The target is a NifU-like protein from the Terrabacteria group, a member of a family associated with iron–sulfur cluster assembly. Its site is a mostly helical surface where nonpolar side chains lie among arginines and loop cysteines.

Target sequence: MSYGNIENLYRQVIMDHYKTPRNKGLKNDDENYINVHIKNPTCGDDITIQVKIKDNIIEDVKHDGTGCSISMSAASVMTETIKGKKTDEALKIMTNYVNMVKGDDFDEELEMGDAMVYQGVSQFPARFKCATIAWKALNKAIEKSKE

The starting design is a 94-residue minibinder: QEKDYEITEELFELFKKSPRIQNAIFFMMLDFKETAKEIGENEYEGTLTVDGLTFTMILKDGVVYLYNENGNLLLRLIEDKVFDFFEKIDKEIQ

Co-folded model of the target and the binder:
């Protein structure tokens, strides 16, 4: 397998999620959704995540906001990765994803779908916050669901 | 289209030889303002070292310039066309 083909696929996935984001658009006035709003004033990321959780299953995830290409595409990827998963499974995926983008040891056999394409972020620590802001919002939403 | 970017043979051959260098430059270029040092009004600078090669990237007034370590220009690219550029280069390499 050529290294060039794998890395070209990663860029195409990121560009596709940025151009055609999945699960974008908030559900206004729906009390069944947990809302989490996170801003990163340093880089201008401003994202809202909505999560509908029932019986510890993430039934729906929505996102909207403004931000950099990495943060907006990663939000789209995050929603697609964890929709339909149990909350504890989503947190395992999040932890693994964060380790990967940090450049720490991570479970390469854990299925993370398109989230794997952010592996190259580990070479650019300044991009870490952009790549993880949507996942931080997810974590907060899951924490809120337990209260 | 070709006015949207100008790439040297030197950089094109580097991309062909090293998908790693191409990918590193892609990630650096995405939303460059967020990681770059503001060195003037609407002017930002950053550097990248990958596989022993050092590149300097300048964003000024919506245009990206990429230089090798000798100061030679490797790429001029309209910032809004970054995705279009990489899509076209990927096709040309294949």
């Amino acid at each position: 397998m050529s290294y060039g083909n794998i890395e070209n696929l990663y860029r195409q996935v990121i560009m596709d999620h940025y151009k055609t984001p999945r699960n974008k658009g908030l559900k206004n006035d729906d009390e069944n959704y947990i809302n989490v709003h996170i801003k990163n004033p340093t880089c201008g990321d401003d994202i809202t995540i909505q999560v509908k959780i029932k019986d510890n299953i993430i039934e729906d995830v929505k996102h909207d906001g403004t931000g950099c290409s990495i943060s907006m595409s990663a939000a789209s990827v995050m929603t697609e990765t964890i929709k339909g998963k149990k909350t504890d499974e989503a947190l395992k995926i999040m932890t693994n994803y964060v380790n990967m983008v940090k450049g720490d040891d991570f479970d390469e056999e854990l299925e993370m779908g398109d989230a794997m394409v952010y592996q190259g972020v580990s070479q650019f620590p300044a991009r870490f916050k952009c790549a993880t802001i949507a996942w931080k919002a997810l974590n907060k939403a899951i924490e809120k669901s337990k209260e | 289209q070709e006015k949207d970017y100008e790439i040297t043979e030197e950089l094109f051959e580097l991309f062909k030889k090293s998908p790693r260098i191409q990918n590193a430059i892609f990630f650096m270029m995405l939303d460059f303002k967020e990681t770059a040092k503001e060195i003037g009004e609407n002017e930002y600078e950053g550097t990248l070292t990958v596989d022993g090669l050092t590149f300097t990237m300048i964003l000024k007034d919506g245009v990206v310039y990429l230089y090798n370590e000798n100061g030679n220009l490797l790429l001029r690219l309209i910032e809004d066309k970054v995705f279009d550029f990489f899509e076209k280069i990927d096709k040309e390499i294949q």

The binder's second helix lies against target R11, I14, M15 and F124. The loop after it reaches target C68, S69 and R127, and the third helix covers target M15, Y18 and K19. All structures and binding effects described here are computed, and none is an experimental measurement.

The first round makes two swaps in the binder's loop, L30→W and T35→M. L30 rests against target I70 and forms a backbone hydrogen bond with R127, while T35 touches target A126 and R127. Predicted binding is reduced, and the variant has no reliable placement on the target. Added bulk may crowd the loop, though either swap could be responsible.

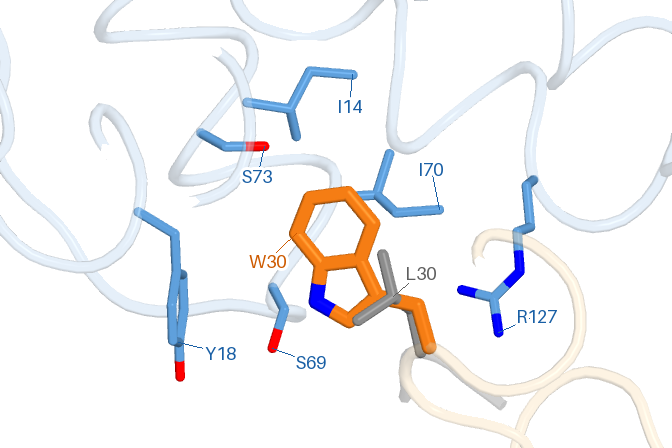
L30→W near target S69, I70 and R127, with the old side chain gray, the new one orange and target residues blue. Dashes in these pictures mark polar contacts in a single prediction; a bond that most other predictions lack is treated as absent in the text.

Round two returns to the starting design with L30→Y alone, replacing the same leucine beside target I70. It underperforms in silico, again without a dependable bound structure. Both rounds suggest that this spot accommodates leucine more easily than a large aromatic ring.

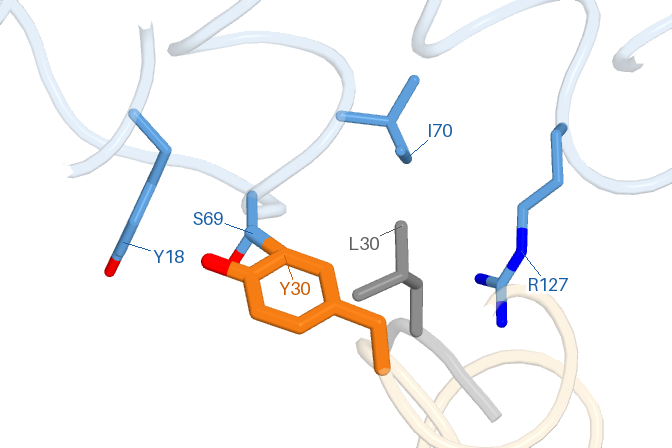
L30→Y with target Y18, S69, I70 and R127.

Round three pairs F27→L in the second helix with L48→E in the third strand. F27 contacts target I14, G120, V121 and F124, and L48 also leans on F124. Predicted binding is essentially unchanged, so the starting design remains the incumbent. L27 gives up target I14 and V121, E48 still meets F124, and binder N23 gains a hydrogen bond to target E7. The swaps may each be neutral, or may offset one another.

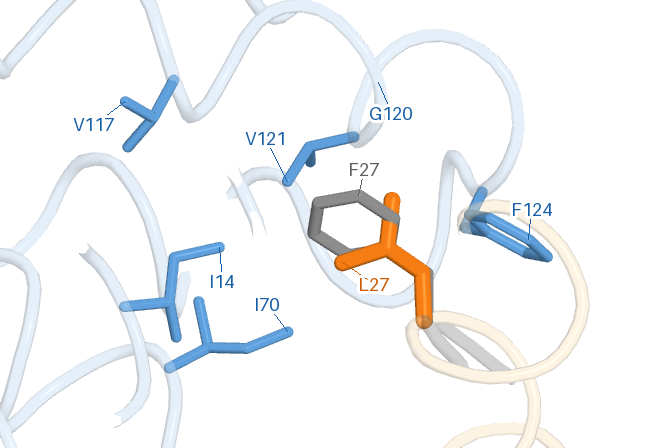
F27→L among target I14, G120, V121 and F124.

In round four, R20→Y replaces a second-helix residue that grazes target E7 and Q123, and F83→Y alters a third-helix ring seated against target M15, Y18 and K19. Computed binding goes down, and the binder's position becomes uncertain. Burying a hydroxyl at position 83 could be costly, but its effect cannot be separated from losing the arginine.

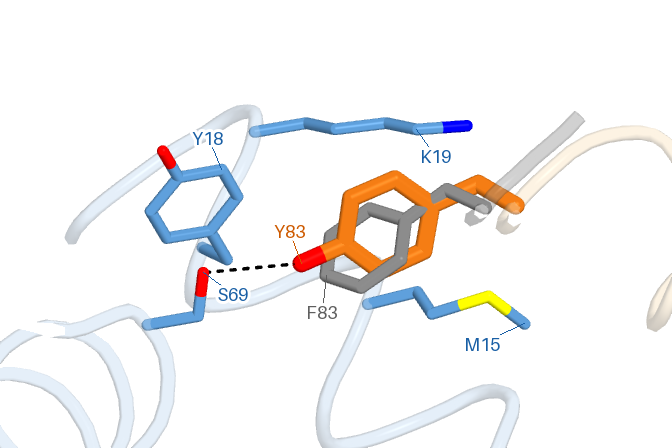
F83→Y beside target M15, Y18 and K19.

Round five tries F27→I alone, removing the ring that spans target I14, G120, V121 and F124. The variant outperforms the starting design in silico and becomes the incumbent. I27 keeps target G120 and F124, along with the position's backbone hydrogen bond to R127. Leucine has those same partners, so the contacts do not explain the gain; isoleucine's branching may simply fit the surface better.

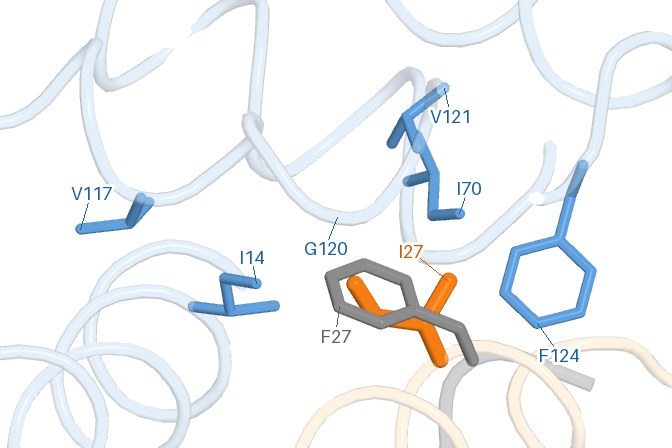
F27→I among target I14, G120, V121 and F124.

Round six changes two partners of target R11. Q22→N shortens a second-helix side chain that hydrogen-bonds to it, and D90→Q neutralizes its salt-bridge partner in the third helix. The result is expected to be a much weaker binder, and no trustworthy complex emerges. The lost charge pair and asparagine's poor helix propensity are both plausible causes.

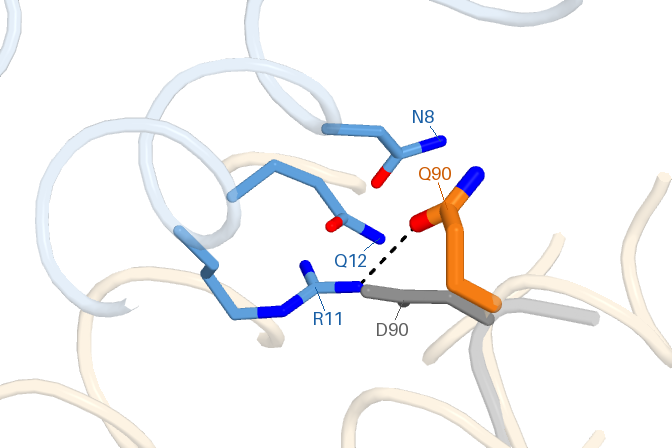
D90→Q with target N8, R11 and Q12.

Round seven makes Q1→H at the binder's amino terminus, which has no lasting contact with the target. Computed binding holds level, and the incumbent stays. Histidine likewise finds no partner, probably because it is too remote. Elsewhere, a salt bridge between binder E34 and target R127 disappears without evident cost.

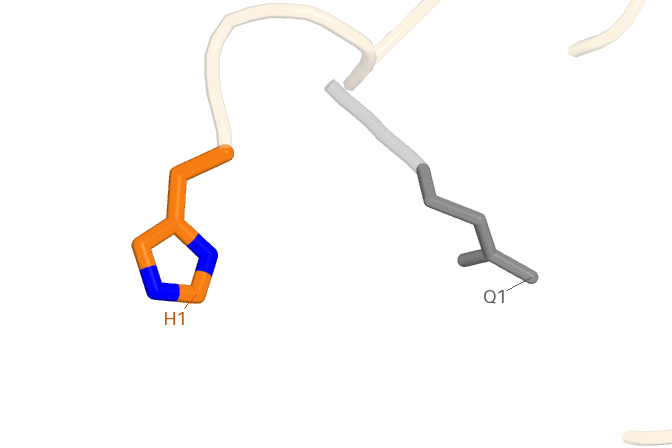
Q1→H, with the old binder laid onto the new pose and no target residue near enough to draw.

Round eight combines E34→Q in the loop with G46→E in the third strand. In the incumbent, E34 pairs with target R127 and G46 has no steady partner. Predicted binding is greatly improved, and both swaps are carried forward. Q34 only brushes target C43 and C68, E46 grazes target F124, and binder L30 loses contact with target S69. These contacts hardly account for the gain. A neutral amide may sit more comfortably by the cysteines than a carboxylate, but this round isolates neither swap.

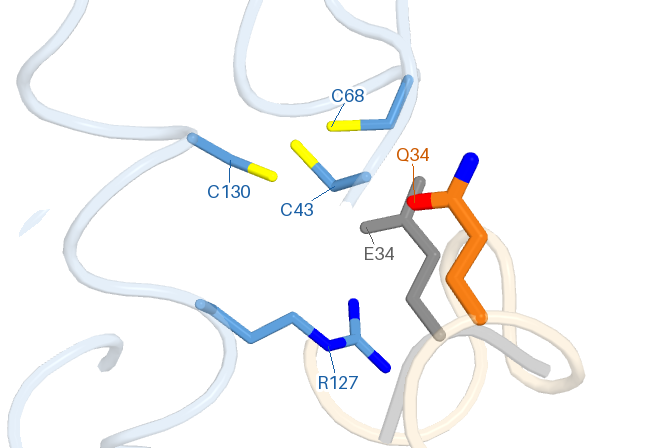
E34→Q near target C43, C68, R127 and C130.

Round nine tests Q22→A, removing the glutamine that lies along target R11 and hydrogen-bonds to it. Computed binding goes up sharply, giving a new incumbent. Alanine scarcely reaches R11, while binder Q34 settles against target C43. Alanine strongly favors helices, so it may steady this segment, and an exposed hydrogen bond that competes with water may be little to lose.

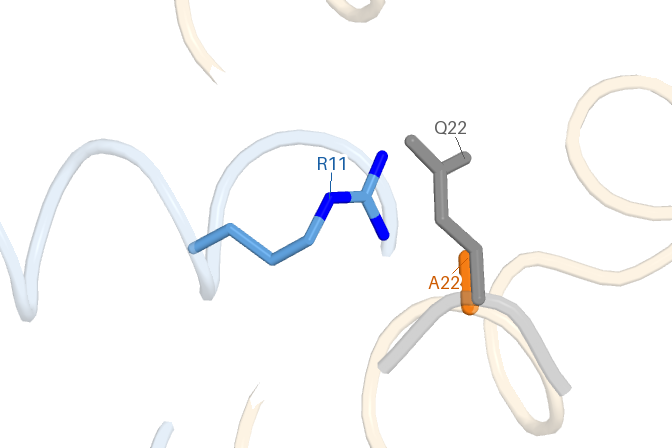
Q22→A beside target R11.

In round ten, Q34→H replaces the amide now resting on target C43 and C68. The variant performs about as well in silico, and Q34 is retained. Histidine makes only glancing contact with target T42 and C43, which suggests that close packing here is not essential.

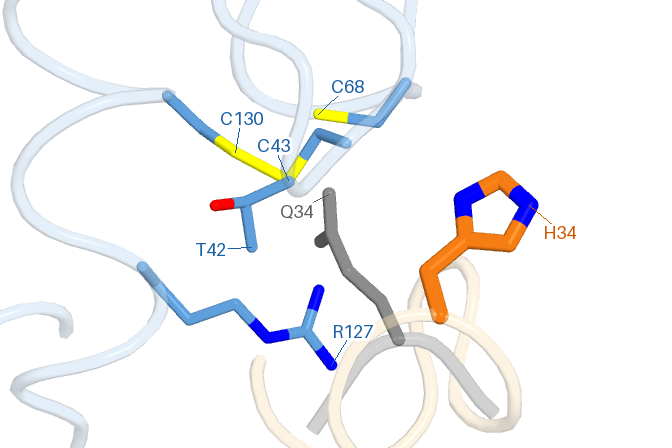
Q34→H near target T42, C43 and C68.

Round eleven joins F26→E with Q34→M. From the second helix, F26 covers target R11, I14 and M15, while Q34 meets the target's two loop cysteines. Predicted binding is greatly reduced, with no well-defined docking. Putting a charge where a ring covers nonpolar surface is the likelier cause, although methionine may contribute.

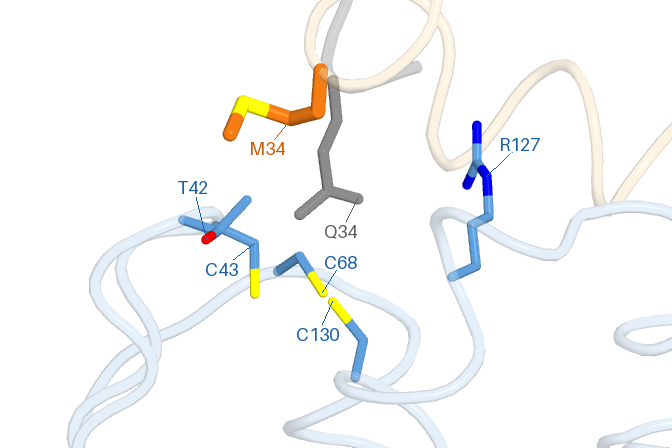
Q34→M near target C43, C68 and R127, with the variant laid onto the earlier design's pose.

Round twelve makes E46→S, shortening the strand residue that skims target F124. Predicted binding is about the same, and E46 stays. Serine has no persistent target contact. Binder D31 gains a salt bridge to target R127, while binder I27 and M28 lose their backbone hydrogen bonds to it. The glutamate appears dispensable, which points indirectly to E34→Q as the source of round eight's gain.

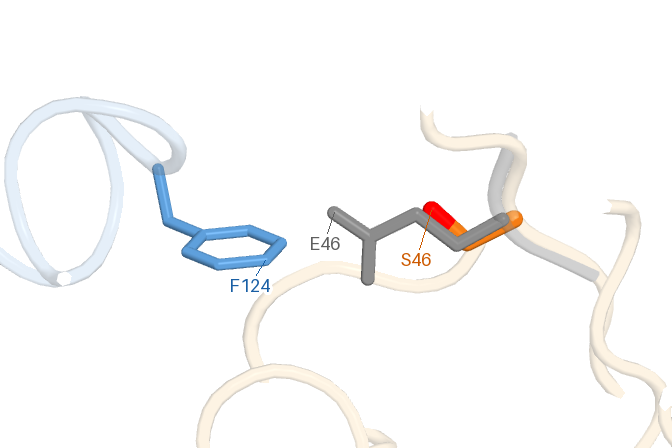
E46→S beside target F124.

Round thirteen introduces D31→F in the loop. The aspartate touches target C68 and hydrogen-bonds to both the backbone and side chain of target S69. This variant underperforms the incumbent in silico by a wide margin. The ring contacts target C43, C68, R127 and C130, but the S69 bonds vanish, as does binder L30's backbone bond to R127. New nonpolar contact, even with an added salt bridge from binder E46 to R127, apparently cannot replace those directional bonds.

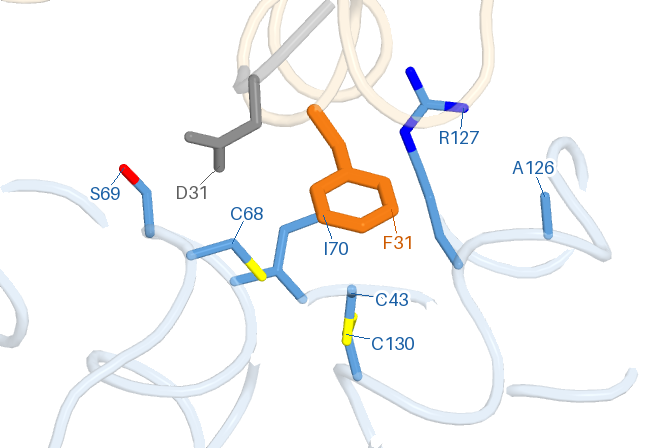
D31→F among target C43, C68, S69, R127 and C130.

Round fourteen alters the second helix with P19→K and A22→G. The proline nestles against target N5, E7 and N8, and the alanine just reaches target R11. Computed binding goes down steeply. The new lysine keeps E7 and N8 but loses N5, glycine remains marginal to R11, and binder I27 loses a contact it has in the incumbent with target V121. Glycine may loosen the helix, and proline's rigid shape may also be missed.

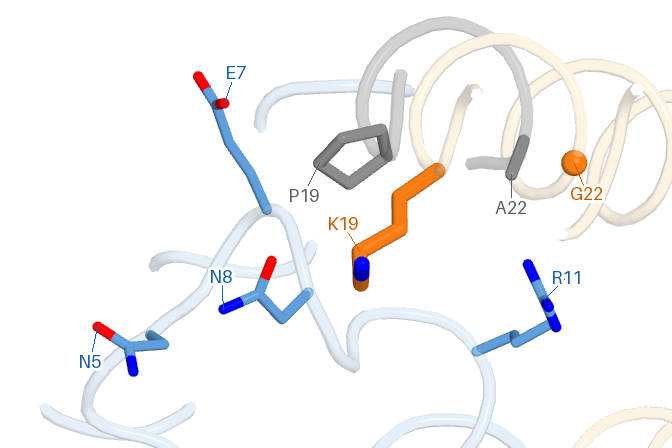
P19→K and A22→G with target N5, E7, N8 and R11.

Round fifteen combines the reversal I27→F with E87→K in the third helix. I27 touches target G120, V121 and F124, while E87 lies against target M15 and forms a salt bridge with target K19. The variant is expected to be a weaker binder and is set aside. F27 adds contacts with target I14, I70 and Y118, and K87 keeps M15 but loses the bridge. Repulsion between the lysines may contribute, and round five suggests that restoring the ring does too.

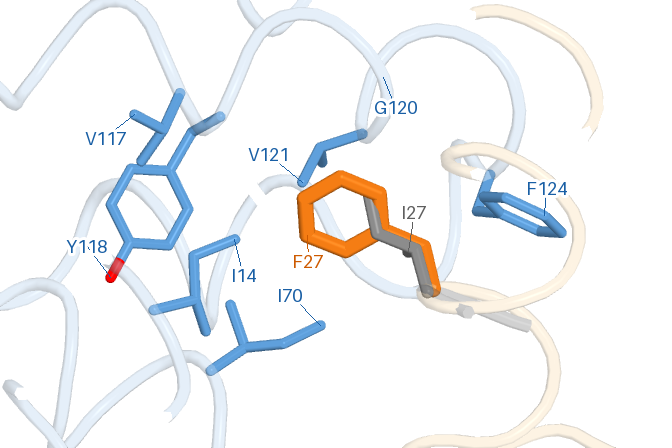
I27→F among target I14, I70, Y118, V121 and F124.

The best design overall is the incumbent from round nine, carrying Q22→A, F27→I, E34→Q and G46→E. Its interface is confidently modelled, and it is expected to be a much stronger binder than the starting design.

Final sequence: QEKDYEITEELFELFKKSPRIANAIFIMMLDFKQTAKEIGENEYEETLTVDGLTFTMILKDGVVYLYNENGNLLLRLIEDKVFDFFEKIDKEIQ

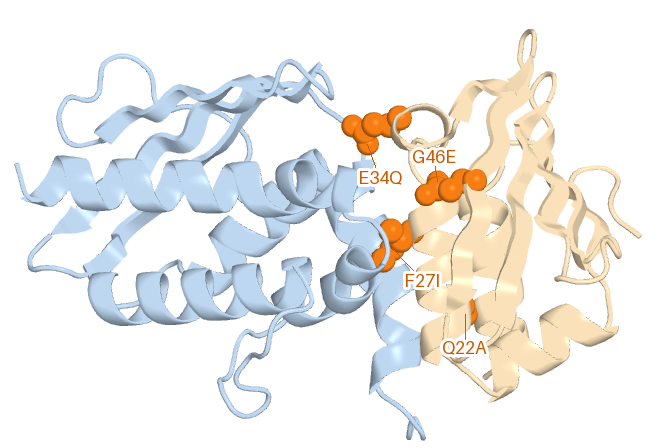
The final complex, with the target pale blue, the binder pale orange and side chains that differ from the start as orange spheres.

Against this target, the predictions favor a nonpolar center in which binder F26 and F83 cover the surface around target M15, isoleucine at 27 meets target G120 and F124, and leucine occupies 30. Polar anchors surround it: binder D31 bonds to target S69, backbone groups hold target R127, and binder E87 and D90 pair with target K19 and R11. The evidence for F26, F83, E87 and D90, as for P19, rests on paired swaps and is less certain.

The predictions also favor small, helix-forming alanine at binder position 22 and probably a neutral polar residue at 34, while positions 1 and 46 appear tolerant. They argue against large aromatics at 30 or 31 and, more tentatively, against charge at 26, glycine or asparagine at 22, and removal of the third helix's interface acids.